# Substitutions in a nanobody designed against a putative zinc-finger protein

The target is a putative zinc-finger domain-containing protein from Actinomycetota, possibly a single domain of it.

Target sequence: MSGFAIDPCDQCEELLQPFLDRDLSEEERMVAENHLTGCEYCRKRYRFEEQLRRFVRQAVVEPMPPELKTKLSELRTPLI

Starting nanobody, numbered sequentially along the chain: EVQLVESGGGLVQAGGSLRLSCVASGISISKHITAWYRQPPGNERDWVATINERGAAYADSVKGRFTVSRDNAKNTLYLQMNSLEPEDTATYYCWDFDYNIWGQGTLVTVSS

Predicted complex (target, then binder):
């Protein structure tokens, strides 16, 4: 019989990026959540990656200030 | 505003029991992974117990003595601690995994 049990930590690691992207199927999400309930290593791994994503988002993406948005609109107005 | 607020900590003699509560506001925790952690004095924060919709898991050091549960109608996470030992002395924190937020902690002191 094949040794067909997938290592739950390896499976959980494979699901990490789609989990954080909210791209998992309902079945895949349940598998990840059940493992995360029992595995501190995977909880730490997911928490670290989520915090890293949050840090990168804050460092590289800023909302356009309303004043700049208005000024850019003015520059697009033709001169007559 | 999103908050977790722990309560129920205090001084208890070895062999005693306490029940900790963690009330969530601003979010519903009923479908989340939520957990209890503890930080003994001078040490790092250690995992205690985790619960999701389908079951719970425990650190080996607390199995059989501690029980995690939730009351979804009250949006509250509980930790029932029995047969307390001096090494259970710590600040206990609740944690919502899905939002990655922590409570402020409640101190449990177990005297010998």
């Amino acid at each position: 019989m094949s040794g067909f049990a997938i290592d739950p930590c390896d499976q959980c690691e494979e699901l990490l990026q789609p989990f954080l992207d909210r791209d998992l199927s309902e079945e895949e999400r349940m598998v990840a959540e059940n493992h995360l309930t029992g595995c501190e290593y995977c909880r730490k791994r997911y928490r670290f990656e989520e915090q890293l994503r949050r840090f990168v988002r804050q460092a590289v993406v800023e909302p356009m200030p309303p004043e700049l948005k208005t000024k850019l609109s003015e520059l697009r107005t033709p001169l007559i | 505003e999103v908050q977790l607020v722990e309560s129920g900590g205090g001084l208890v003699q070895a062999g005693g029991s306490l029940r900790l509560s963690c009330v969530a506001s601003g979010i519903s925790i009923s479908k989340h992974i939520t957990a209890w952690y503890r930080q003994p004095p001078g040490n790092e924060r250690d995992w205690v117990a985790t619960i999701n919709e389908r079951g719970a898991a425990y650190a080996d050091s607390v199995k059989g003595r501690f029980t995690v549960s939730r009351d979804n109608a009250k949006n509250t996470l509980y930790l029932q601690m029995n047969s307390l030992e001096p090494e259970d002395t710590a600040t206990y924190y609740c944690w919502d995994f899905d939002y990655n937020i922590w409570g402020q902690g409640t101190l449990v002191t177990v005297s010998s």

All structures and outcomes here come from computed predictions of the interface, and none has been tested by experiment.

(1) The first candidate carries W95->E in CDR3, where the tryptophan packs against R43 and R47 on a target helix. By the score it is superior to the starting design, and it becomes the running best. E95 forms a salt bridge with target R47, and the backbone of binder Y99 gains a hydrogen bond to target R54. Two packing contacts disappear, those of binder N52 with target T37 and binder R54 with target N34. A carboxylate probably complements this arginine-rich patch better than an indole ring does.

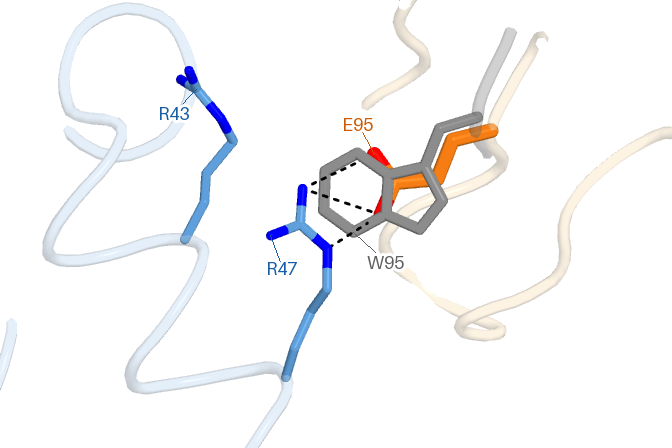
Binder W95->E beside target R43 and R47, with the old side chain in gray, the new one in orange and target residues in blue. Dashes in these pictures mark polar contacts in a single prediction; the discussion ignores those that don't recur across predictions.

(2) The next candidate is T50->V + Y99->S. In CDR2, T50 packs against target T37, while Y99 in CDR3 makes the backbone hydrogen bond to target R54. The pair is far inferior to the running best, and the prediction offers no reliable binding arrangement. Valine keeps the shape of threonine but lacks its hydroxyl, and serine gives up an aromatic ring that may support the loop. Either loss could be responsible.

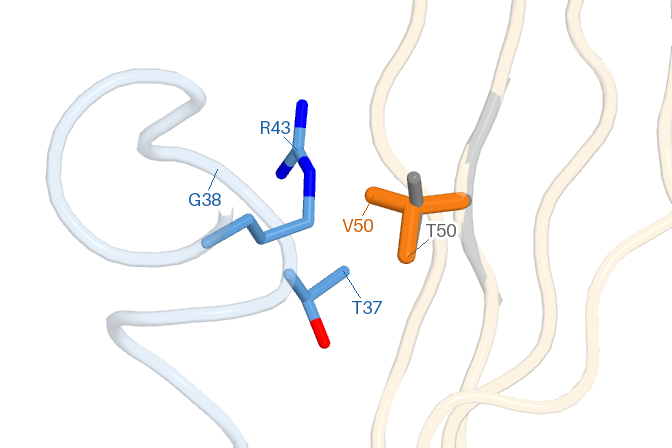
Binder T50->V, overlaid on the earlier design's pose, with target T37, G38 and R43.

(3) N52->V replaces a CDR2 asparagine that hydrogen-bonds to target N34, T37 and the backbone of E33. The score places this candidate far below the running best. Its position on the target is too uncertain for contacts to be assigned. Valine branches close to the backbone and has no polar side-chain group, so it may be an awkward shape to fit against this polar stretch of helix.

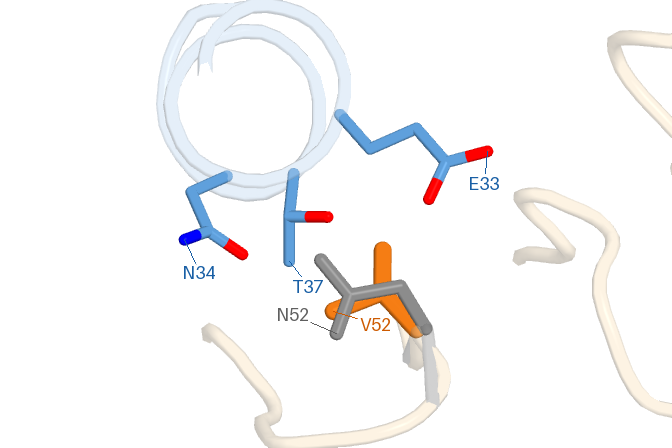
Binder N52->V, overlaid on the earlier design's pose, with target E33, N34 and T37.

(4) T34->S + E95->W shortens a CDR1 residue that has no consistent target contact and restores tryptophan in place of the glutamate paired with target R47. The result is greatly inferior, with no dependable model of the complex. Loss of the salt bridge is a plausible contributor, in line with the first candidate. However, the starting design does dock with W95, so the change at binder position 34 may also matter.

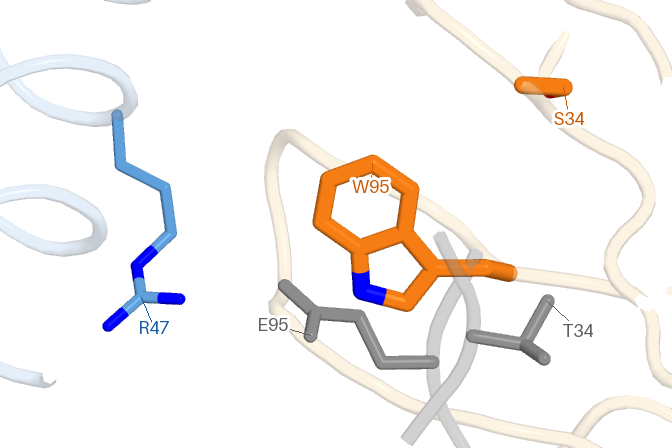
Binder E95->W and T34->S, shown with target R47.

(5) N52->G removes the side chain that hydrogen-bonds to target N34, T37 and the E33 backbone. This candidate proves superior and takes over as the running best, with E95 retained. G52 only grazes target E33 and T37, but two backbone hydrogen bonds appear, from binder K31 to target R29 and from binder E53 to target E33. Binder D98 also ceases to lie near the like-charged target E33. Binder R54 loses its hydrogen bond to target N34, and binder W102 its packing on target R47. Glycine may let the loops settle more favorably against the helix. The asparagine's hydrogen bonds are evidently dispensable, which points to shape as the difficulty with valine.

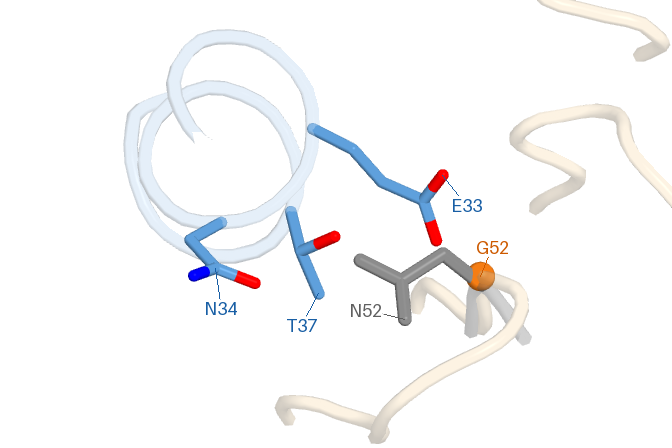
Binder N52->G with target E33, N34 and T37.

(6) F97->I alters the CDR3 residue that packs against target F19, L36, R43, Y46 and R47. By the score the candidate is far inferior, and it cannot be placed on the target with confidence. Isoleucine is also hydrophobic, but it is shorter and branched. The broad, flat phenyl ring is probably needed to span the aromatic and aliphatic surfaces that meet here.

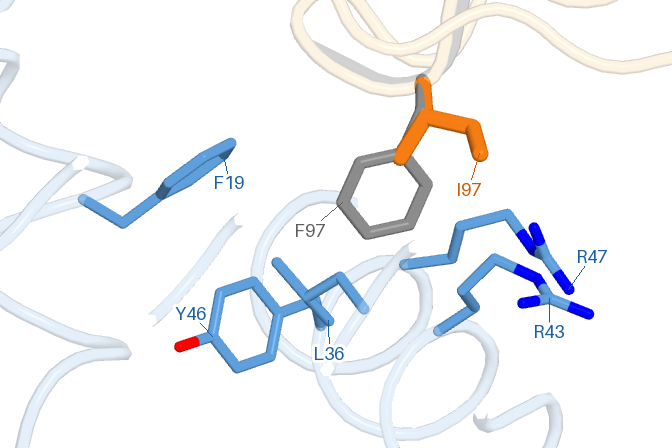
Binder F97->I, overlaid on the earlier design's pose, with target F19, L36, R43, Y46 and R47.

(7) R54->A + Y99->G truncates two binder side chains. R54 in CDR2 rests against target M30, and Y99 packs on target R22 while its backbone hydrogen-bonds to target R54. The outcome is a large drop from the running best, and no well-defined complex emerges. Packing would be removed in two separate places, and glycine could also loosen CDR3. The candidate does not separate these effects.

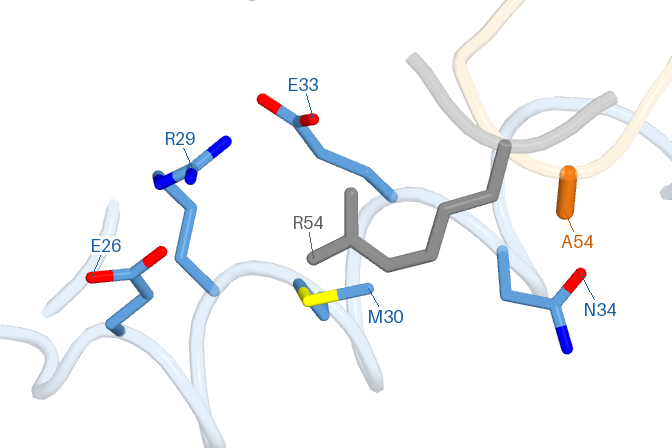
Binder R54->A with target E26, R29, M30, E33 and N34.

(8) G52->Y + R54->A places a large ring where glycine lightly brushes target E33 and T37, and removes the binder arginine lying against target M30. This combination is also far inferior, with an uncertain binding mode. Tyrosine may be too large for the space beside the helix. R54->A occurs in both this candidate and the previous one, which makes it a suspect, although it is never tested alone.

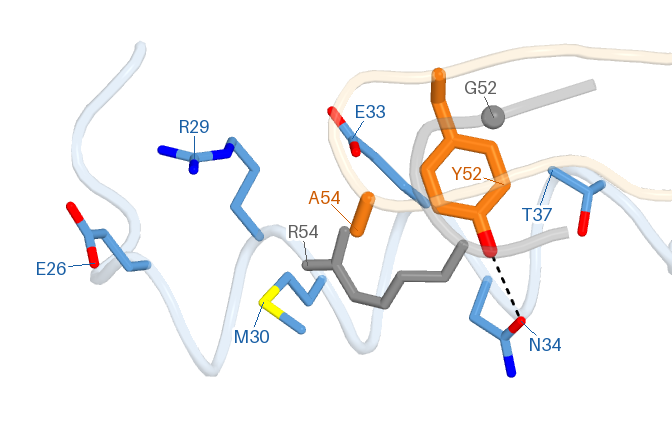
Binder R54->A and G52->Y with target E26, R29, M30, E33, N34 and T37.

(9) D98->Y + Y99->D exchanges two neighbors in CDR3. D98 packs on target F19, forms a salt bridge with target R29 and hydrogen-bonds through its backbone to target R22. Y99 contacts target R22 and R54. The exchange scores far below the running best and yields no trustworthy docking. The loop's composition is unchanged, so placement appears to matter: the acid may need to sit at 98 to reach target R29, the ring may be needed at 99, or both.

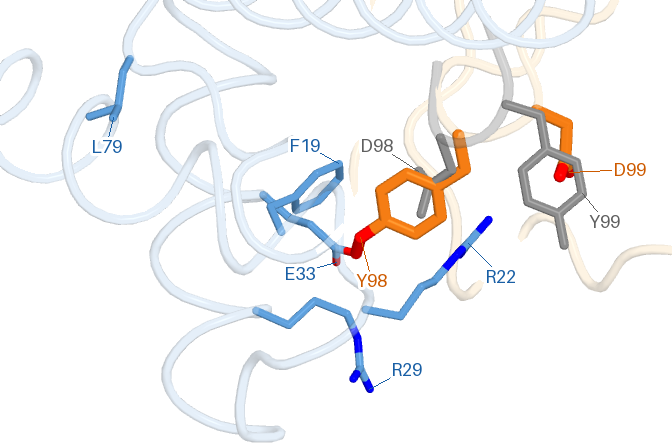
Binder D98->Y and Y99->D with target F19, R22, R29, E33 and L79.

(10) K31->G + T50->V changes a CDR1 lysine whose backbone hydrogen-bonds to target R29, together with the threonine packed against target T37. The candidate is inferior by a wide margin, and its orientation on the target is unresolved. Glycine could still make the backbone bond, but its flexibility might unsettle the loop. T50->V has now appeared in two much poorer candidates, though with a second substitution each time, so its share remains uncertain.

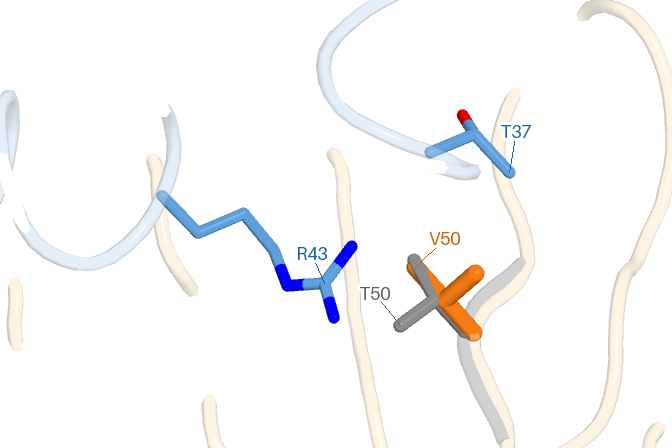
Binder T50->V, overlaid on the earlier design's pose, with target T37 and R43.

(11) E53->L replaces a CDR2 glutamate that makes a backbone hydrogen bond to target E33 while holding its own negative charge close to that residue. The score ranks the candidate as inferior, and the running best stands. L53 keeps the backbone bond and removes the pairing of like charges, so the contacts do not explain the decline. One possibility is that leucine, which gains no packing partner, is poorly suited to these polar surroundings.

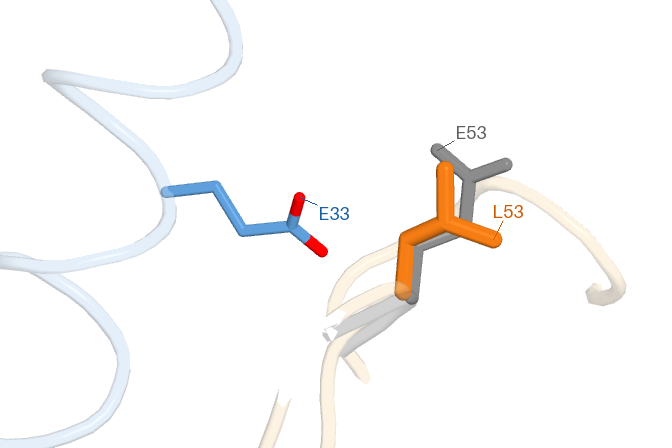
Binder E53->L beside target E33.

(12) G52->H + N100->F alters both CDR2 and CDR3. G52 makes only marginal contact with target E33 and T37, while N100 packs on target R47 and hydrogen-bonds to target E50. This candidate is superior, and both substitutions join E95 in the new running best. H52 packs against target E33 and T37 and hydrogen-bonds to T37. F100 lies against target F19, L20, Y46, R47 and E50. Binder W102 regains its packing on target R47, while binder E53 loses its backbone bond to target E33. The phenyl ring probably extends the hydrophobic contact around binder F97, and histidine offers a polar ring without valine's early branch. Neither substitution can be credited separately.

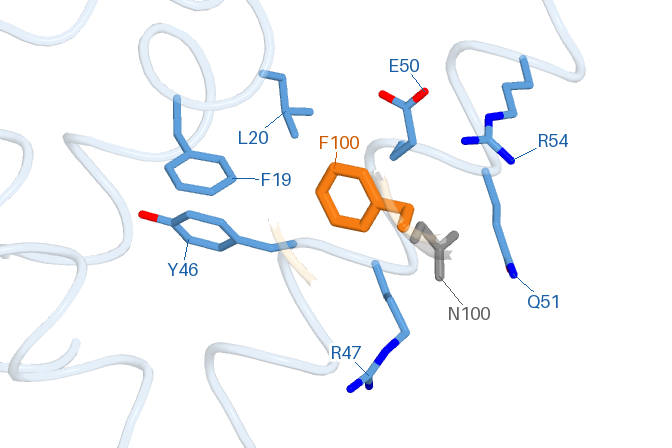
Binder N100->F with target F19, L20, Y46, R47, E50, Q51 and R54.

(13) Y99->E + F100->Y changes the binder tyrosine resting on target R22 and adds a hydroxyl to the ring that contacts target F19, L20, Y46, R47 and E50. The pair is far inferior to the running best. E99 finds no lasting partner, and Y100 keeps only target R47 and E50. The backbone bonds from binder K31 to target R29 and from binder D98 to target R22 are lost, and D98 again approaches the acidic target E33. The hydroxyl may keep the ring off the hydrophobic patch, but removal of the ring at 99 could equally displace the loop.

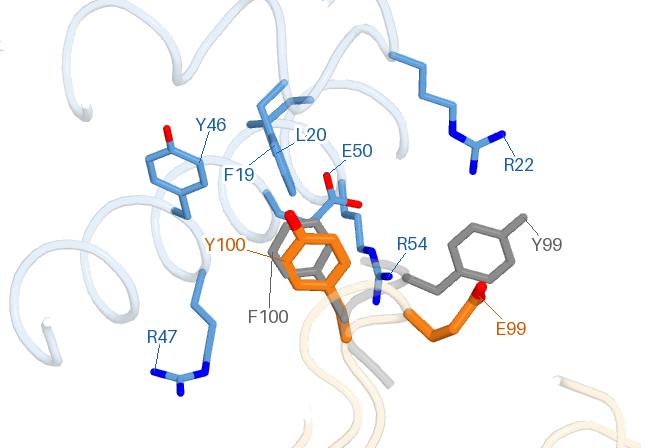
Binder F100->Y and Y99->E with target F19, L20, R22, Y46, R47, E50 and R54.

(14) G55->S adds a small side chain at a CDR2 position that makes no regular contact with the target. By the score, the candidate is greatly inferior. S55 merely skims target T37, yet three hydrogen bonds disappear elsewhere: binder K31 to target R29, binder Y37 to target R43, and binder H52 to target T37. Binder D98 also comes close to target E33. Glycine may permit a backbone turn that serine disfavors, with consequences across the interface.

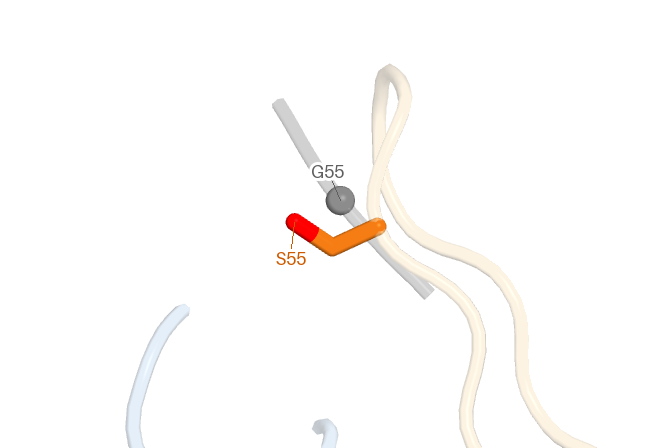
Binder G55->S, with no target residue near enough to be drawn.

(15) A56->S adds a hydroxyl to a CDR2 alanine in glancing contact with target T37. The score is essentially unchanged, and the running best keeps its alanine. S56 makes the same faint contact and nothing more. This peripheral position appears to accept either small side chain.

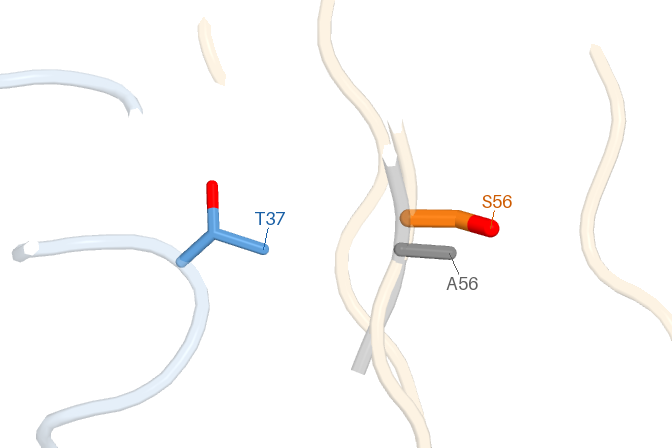
Binder A56->S beside target T37.

(16) E95->D shortens by one methylene the binder acid that forms a salt bridge with target R47. The candidate falls far below the running best. D95 still makes the salt bridge, but binder framework residue Y37 loses its hydrogen bond to target R47. The longer glutamate may hold that arginine where it can engage both binder residues, although this one lost bond may not account for so large a decline.

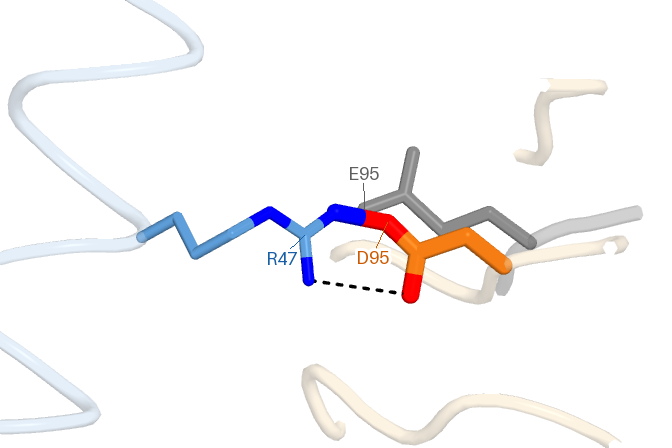
Binder E95->D beside target R47.

The best design overall is candidate 12, which differs from the start by N52->H + W95->E + N100->F. It is far superior to the starting design by the score, and its predicted interface carries moderate confidence.

Final nanobody: EVQLVESGGGLVQAGGSLRLSCVASGISISKHITAWYRQPPGNERDWVATIHERGAAYADSVKGRFTVSRDNAKNTLYLQMNSLEPEDTATYYCEDFDYFIWGQGTLVTVSS

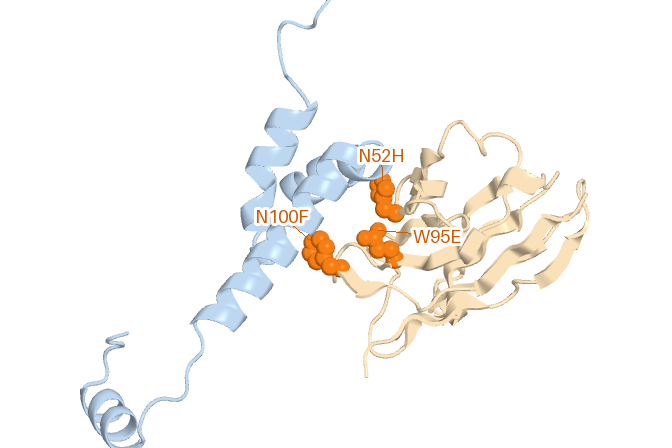
The final complex, with the target in pale blue, the binder in pale orange and the side chains that differ from the start as orange spheres.

Against this target, the predictions favor a CDR3 that combines aromatic packing with precisely placed acids. Binder F97 and F100 cover the surface formed by target F19, L20, L36 and Y46, along with the nearby R43 and R47. Glutamate at binder position 95 pairs with target R47 and is preferred to both tryptophan and aspartate, while framework Y37, W47 and W102 supply further contacts to target R43 and R47. Binder D98 pairs with target R29, and Y99 rests on target R22. Every candidate that replaces Y99 is far inferior, though each carries a second substitution.

Along the target helix from R29 to T37, the predictions favor glycine at binder position 52, or histidine when accompanied by F100. They also support keeping binder E53 and G55 and, less certainly, T50 and R54, while position 56 tolerates alanine or serine. The changes to avoid are a branched aliphatic residue at 52 or 97, leucine at 53, serine at 55 and a shorter acid at 95. Tyrosine at 52, 98 or 100 is also suspect, although it is seen only alongside other substitutions.